User: A phenylalanine sits on a target loop, just ahead of an arginine-rich helix, in a DUF1499 domain-containing protein from Fodinicurvata. What does this site want from an 85-residue minibinder?

Target: MSTAQTDVLALSPPATPNWHVAAPDGVREDIAGSRSPLYPLTVAALRTSFRNIVLAQPRISCLYQAQAEREADIYEQRSPVFGFKDVIQVWSLQQNEQPQLSGLVIYSRALTGYYDFGVNRRRVRRWLRDLSRSLERTE

Starting binder: LIKLSPDGRGVPSEDVTREIREIMAEAMAAIRGSGRPDPADPFFVHEVVREVERGFPRVSRAFSEDELEEAKRDVVYVLIQELRQ

Modelled complex:
Amino acid sequence: MSTAQTDVLALSPPATPNWHVAAPDGVREDIAGSRSPLYPLTVAALRTSFRNIVLAQPRISCLYQAQAEREADIYEQRSPVFGFKDVIQVWSLQQNEQPQLSGLVIYSRALTGYYDFGVNRRRVRRWLRDLSRSLERTE
Amino acid sequence: LIKLSPDGRGVPSEDVTREIREIMAEAMAAIRGSGRPDPADPFFVHEVVREVERGFPRVSRAFSEDELEEAKRDVVYVLIQELRQ
């Protein structure tokens, strides 16, 4: 499961409240708990920019780099005290209605435990904020 | 848990680890002293969280703001598992 590829359309999070999905408007709104921004970048450029954000995080490992546009990058982050694993899957998608725009679907989940105390949601929000800030600095 | 991270990266110092173990022991004693609430009760989790929050200021400076909530989650999770046994 943790390294297996899943199409974003087939993503089926568990019933336990220990995950979070951010997605662009109109994408998997059935599971997305927050909005992921659109950027004037190609799918590949957006994916590369976000990889830089993620790989700079502490206790992170890249388990798989996407080889095709429908694939996700898969990361693992270990928790700071007991090293429990969270898995983060990231898709970069072109916006259908505005094809010059791309956005991310980010699925962050704990592999252990029932409660995550909002850690997955805060991680996703922080990483997206860092991405947006990094892209503003390159203007 | 003698080693908090399997590969050793990002592991808190030995002093911080000792403080966390003390926080856990204090929390466990407080929860058991309150009559051993039923682990299936939704208020059980709140009580564990409250006890961890009470103790965590002793180590909060060892964690960044982003890591602090994850660190609390780690401790709460282990306490719940131990208290349910």

Reply: Each round tests mutations against the baseline, the best design so far. All structures and binding effects here are computed predictions, not measurements.

User: What happens when binder glutamate 67 goes to leucine?

Reply: The mutation is predicted to impair binding. Glu67, on a binder loop, forms a salt bridge with target Arg59, which leucine cannot do. That may be the cause, but the mutant has no reliable modelled placement to inspect.

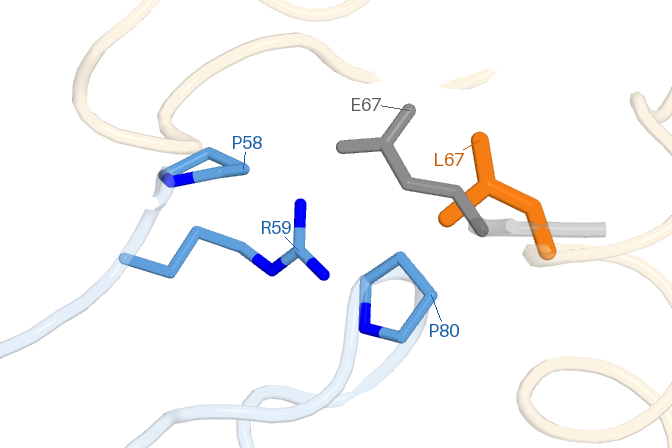
Glutamate 67 to leucine, with the old side chain gray, the new one orange, and target Pro58, Arg59 and Pro80 blue. Dashes in these pictures mark polar contacts in a single prediction; a bond that most other predictions lack is treated as absent in the text.

User: And glutamate 67 to leucine together with aspartate 74 to glutamate?

Reply: This design is predicted to bind far worse. Asp74, in the binder's third helix, hydrogen-bonds to target Ser79 and the backbone of Val81 and Phe82. Lengthening it appears to add harm in this background, though the complex is too uncertain to show how.

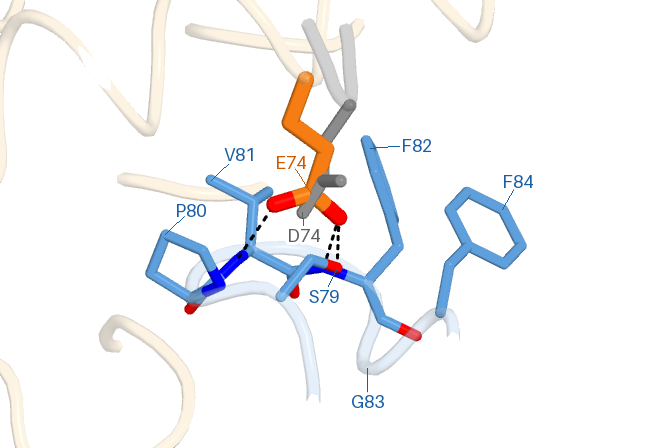
Aspartate 74 to glutamate, beside target Ser79 through Phe84.

User: What about arginine 73 to leucine with tyrosine 77 to tryptophan?

Reply: The pair is predicted to improve binding and becomes the baseline. Both lie in the third helix. Arg73 pairs with target Asp86 but sits near the like-charged Arg123; Leu73 simply rests against target Phe117. Trp77 keeps tyrosine's contacts with target Phe84 and Gly113 and adds Phe117. Nonpolar packing around that ring plausibly helps, though neither mutation is isolated here.

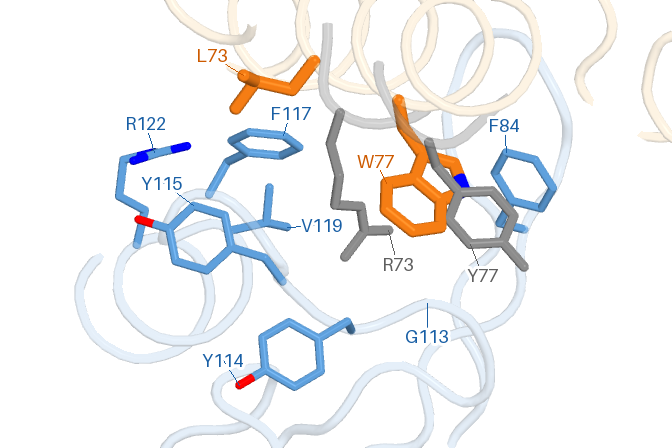
Arginine 73 to leucine and tyrosine 77 to tryptophan, with target Phe84, Gly113 and Phe117.

User: Does aspartate 7 to glutamate matter?

Reply: It is predicted to be neutral, so the baseline stays. In this background, neither acid at this binder loop position makes a lasting target contact.

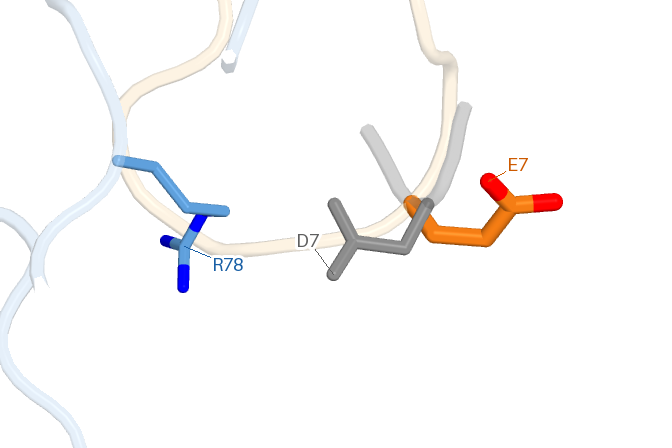
Aspartate 7 to glutamate, with target Arg78.

User: How do glutamate 67 to valine and valine 75 to leucine fare?

Reply: The design is much less likely to bind, by the model. Valine cannot keep the salt bridge to target Arg59, and a larger residue at 75, in the third helix, might crowd target Val81. Both ideas are tentative, since no trustworthy arrangement emerges.

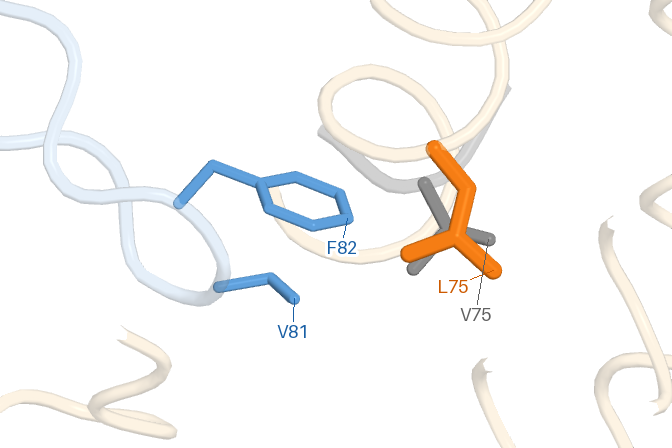
Valine 75 to leucine, beside target Val81 and Phe82.

User: And isoleucine 20 to threonine with phenylalanine 63 to tyrosine?

Reply: The modelled interaction gets weaker. Ile20, in the binder's first helix, leans on target Val81; the smaller, polar threonine loses that contact, as does binder Pro12. The binder's loop residue 63 still meets target Pro80 and Val81 as tyrosine. Thinner cover over Val81 may be responsible, but either mutation could contribute.

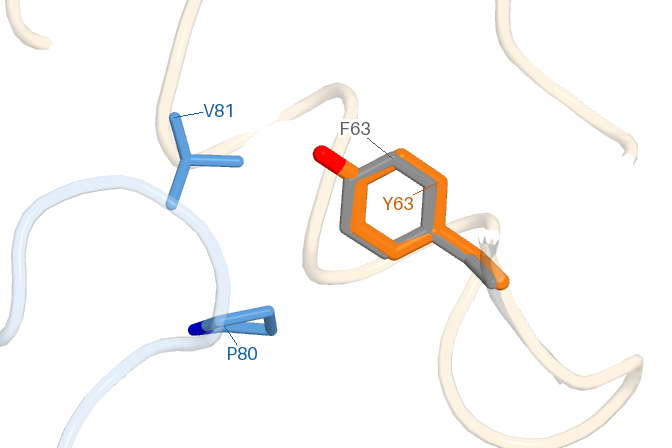
Phenylalanine 63 to tyrosine, with target Pro80 and Val81.

User: What about glutamate 70 to aspartate with tryptophan 77 to tyrosine?

Reply: Together they are predicted to be beneficial, and both carry forward. In the third helix, Asp70 keeps glutamate's contacts with target Pro80, Val119 and Arg126 and adds a salt bridge to Arg122, suggesting that the shorter acid fits these arginines better. The restored Tyr77 touches target Phe84 and Phe117 but loses Gly113.

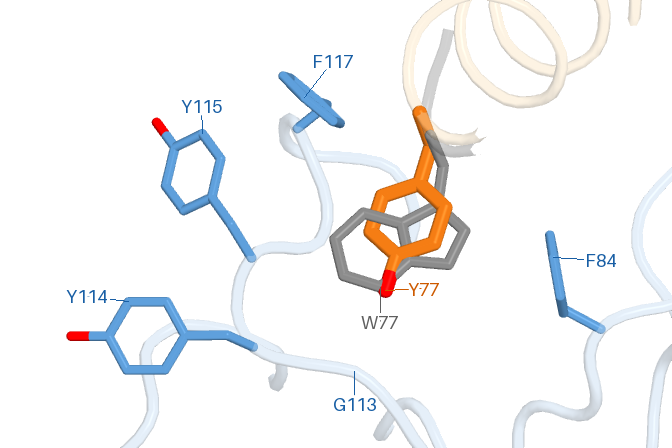
Tryptophan 77 to tyrosine, with target Phe84, Gly113 and Phe117.

User: What do histidine 46 to tyrosine and leucine 73 to arginine do?

Reply: They are predicted to be deleterious. Position 46, in the binder's second helix, has no stable target contact either way. Arg73 regains its salt bridge with target Asp86 and touches Asp116, Phe117 and Val119, so the contacts alone don't explain the decline.

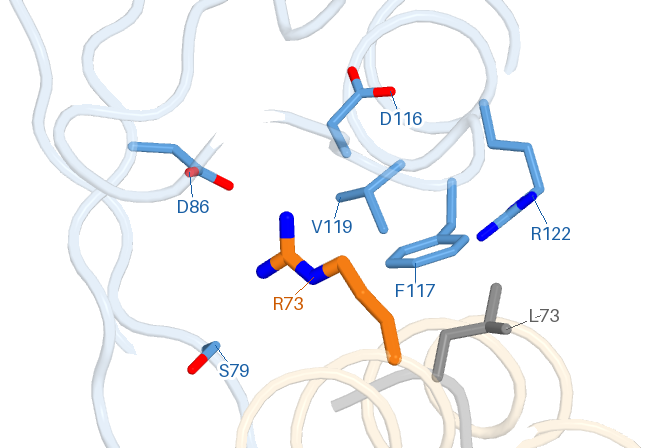
Leucine 73 to arginine, with target Asp86, Asp116, Phe117 and Val119.

User: And aspartate 74 to glutamate by itself?

Reply: This design is predicted to bind better and becomes the baseline. Glu74 keeps the hydrogen bonds to target Ser79 and the Val81 and Phe82 backbone, and adds packing against Ser79 and Phe84, although binder Asp70 leaves target Pro80. The extra methylene may fill this loop better. The same mutation looks harmful in round two, alongside Leu67 and with different residues at 70 and 73, so its value seems to depend on its neighbours.

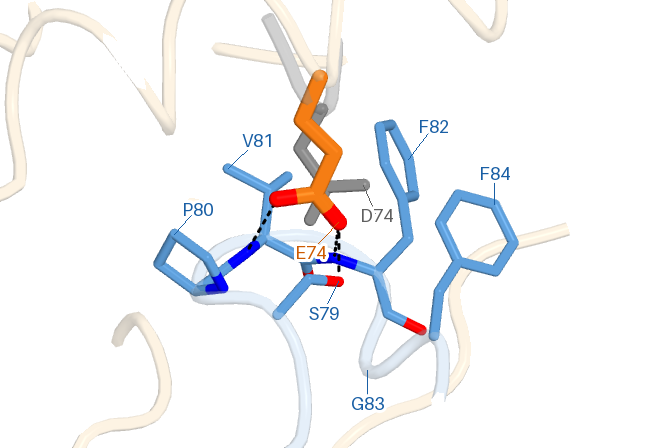
Aspartate 74 to glutamate, with target Ser79, Val81, Phe82 and Phe84.

User: What does leucine 73 to arginine do alone?

Reply: It is predicted to impair binding sharply. Arg73 still lies against target Phe117 and hydrogen-bonds to its backbone, but brings positive charge close to Arg122. Leucine probably suits an aromatic patch bordered by arginines because it packs without repulsion or the cost of stripping water from a charge.

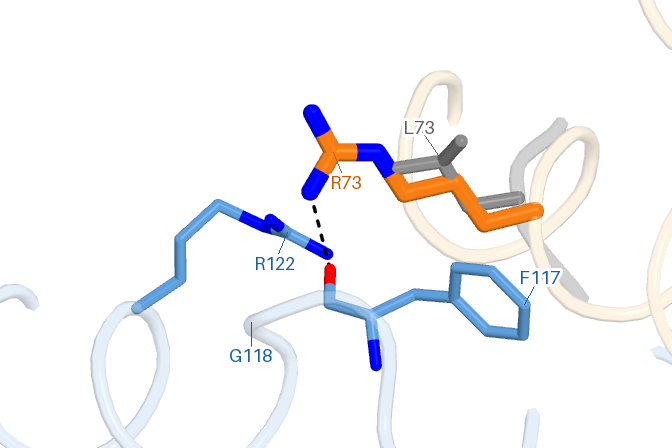
Leucine 73 to arginine, with target Phe117, Gly118 and Arg122.

User: How about serine 13 to glutamate?

Reply: Predicted binding is about unchanged, and the mutation is not kept. Neither side chain on this binder loop engages the target consistently.

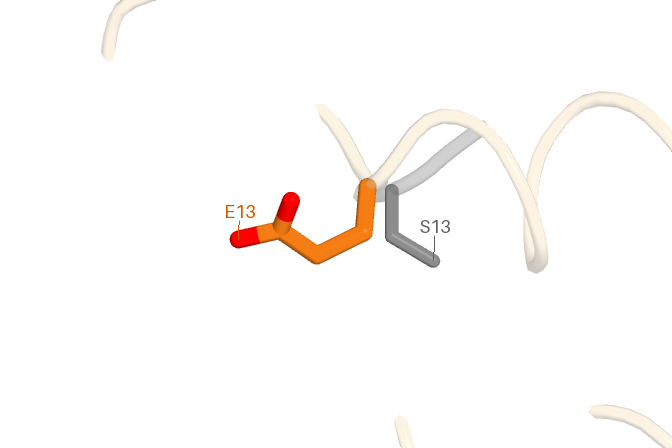
Serine 13 to glutamate, with no target residue near enough to draw.

User: And glutamate 67 to tyrosine with isoleucine 80 to alanine?

Reply: The combination is predicted to be neutral, leaving the baseline in place. Tyr67 trades the salt bridge with target Arg59 for hydrogen bonds to Gln57, Gln77 and Trp127, plus packing against Pro58, Gln77 and Arg126. In the binder's third helix, Ala80 loses isoleucine's glancing contact with target Phe117, and Tyr77 leaves target Phe84. Gains and losses may cancel.

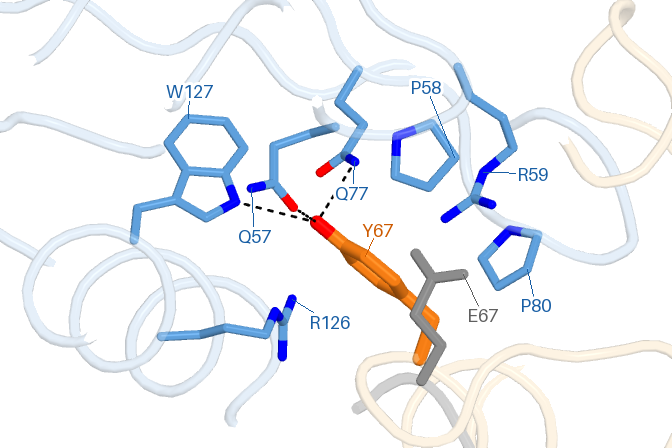
Glutamate 67 to tyrosine, with target Gln57, Arg59, Gln77 and Trp127.

User: What about lysine 3 to asparagine with aspartate 70 to glutamate?

Reply: The modelled interaction gets much weaker. Binder loop position 3 makes no persistent contact before or after. Glu70 pairs with target Arg59 instead of Arg122 and Arg126, and the binder shifts. Its Asp66 loses a backbone hydrogen bond to target Arg126, and its Val76 leaves target Phe117. Position 70 is the likelier cause.

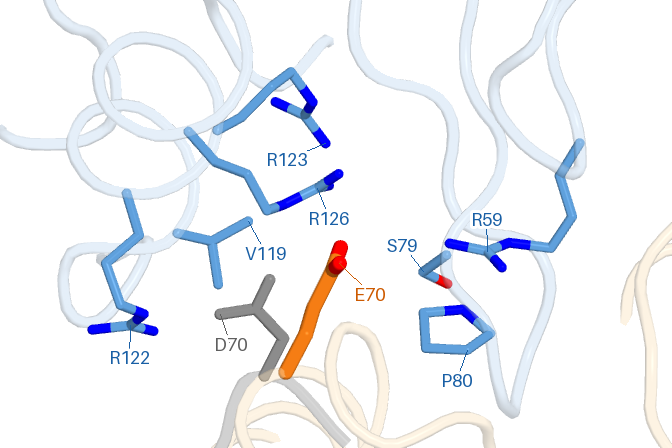
Aspartate 70 to glutamate, with target Arg59, Pro80, Arg122 and Arg126.

User: How does glutamate 67 to leucine fare on this baseline?

Reply: The design is predicted to bind far worse. Leu67 only grazes target Arg59, and binder Phe63 slips off target Pro80. Given the valine and tyrosine results, this position seems to need polar interactions, whether a salt bridge or hydrogen bonds.

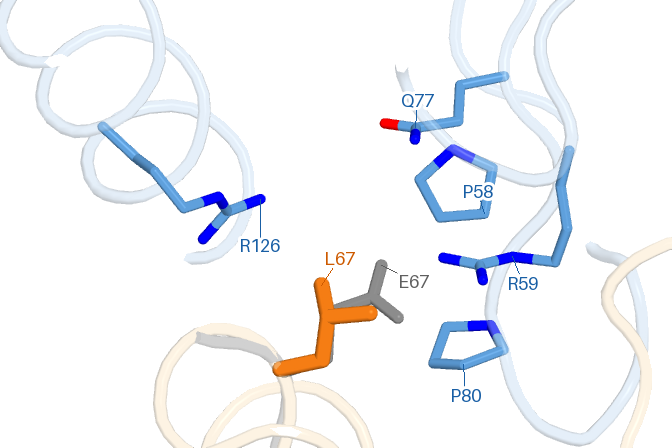
Glutamate 67 to leucine, with target Arg59, Gln77 and Pro80.

User: And aspartate 70 to glutamate alone?

Reply: It is predicted to be strongly deleterious, even without the mutation at position 3. Glu70 exchanges target Arg122 and Arg126 for Arg123 and approaches the like-charged Asp86, while binder Asp66 again loses its backbone hydrogen bond. The charge is unchanged, so reach is probably what matters.

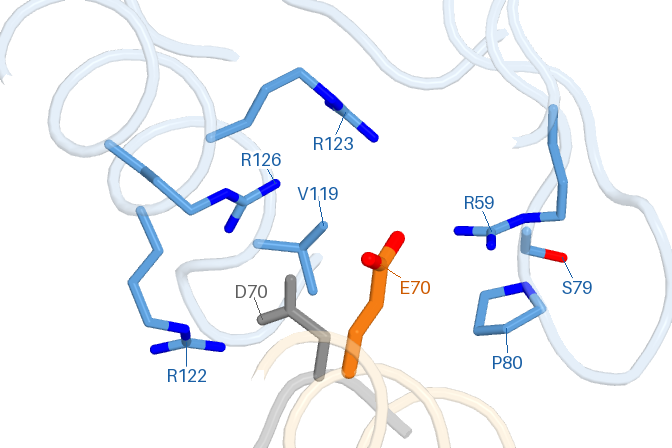
Aspartate 70 to glutamate, with target Arg122, Arg123 and Arg126.

User: What happens with arginine 9 to alanine and phenylalanine 63 to glutamine?

Reply: Binding becomes much less likely, by the model. Both are binder loop positions. Arg9 only brushes target Arg59, whereas Ala9 makes a backbone hydrogen bond with target Arg78. Gln63 loses the ring's packing against target Pro80 and Val81, and binder Val75 also leaves Val81. The lost nonpolar cover plausibly outweighs new contacts from binder Leu4 and Pro12, though the two mutations are not separated.

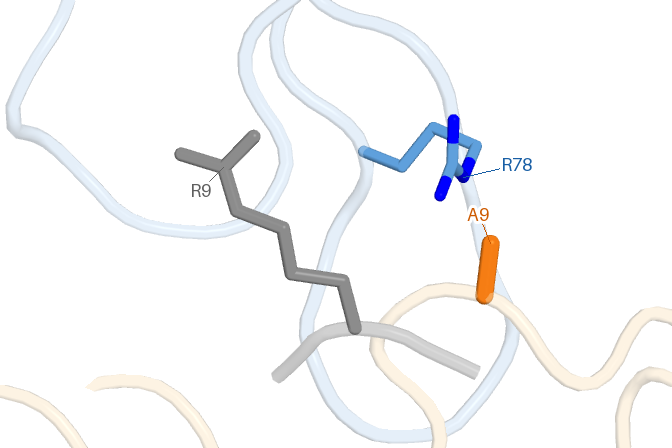
Arginine 9 to alanine near target Arg78, with the old binder laid onto the new pose.

User: Which design comes out best overall?

Reply: The baseline from round nine, which is predicted to bind far better than the start. It carries glutamate 70 to aspartate, arginine 73 to leucine and aspartate 74 to glutamate, and its interface is modelled with confidence.

Final binder: LIKLSPDGRGVPSEDVTREIREIMAEAMAAIRGSGRPDPADPFFVHEVVREVERGFPRVSRAFSEDELEDAKLEVVYVLIQELRQ

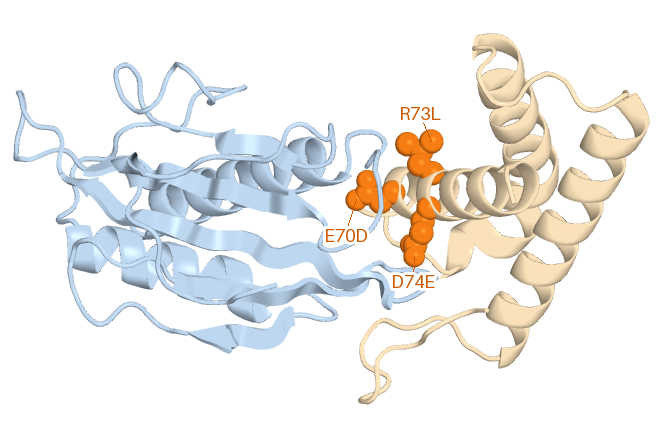
The whole final complex, with the target pale blue, the binder pale orange and side chains that differ from the start as orange spheres.

User: So what does this target want from a binder?

Reply: The predictions favor a helix that combines well-placed acids with nonpolar packing. A short acid, Asp70, pairs with target Arg122 and Arg126. In that setting a longer one, Glu74, holds target Ser79 and the following loop backbone. Binder position 67 does best with a side chain that makes polar contacts, such as glutamate facing target Arg59, or possibly tyrosine.

Around these, binder Leu73, Val76 and Tyr77 cover target Phe117. Binder Pro12, Ile20, Met24, Phe63, Val75 and Val78 cover the target loop from Pro80 to Phe84.

The predictions disfavor arginine at 73, glutamate at 70 and leucine at 67. Judging only from paired mutations, they also disfavor valine at 67 and polar replacements at 20 or 63. Mutations at 7 and 13, which lack stable contacts, make little predicted difference.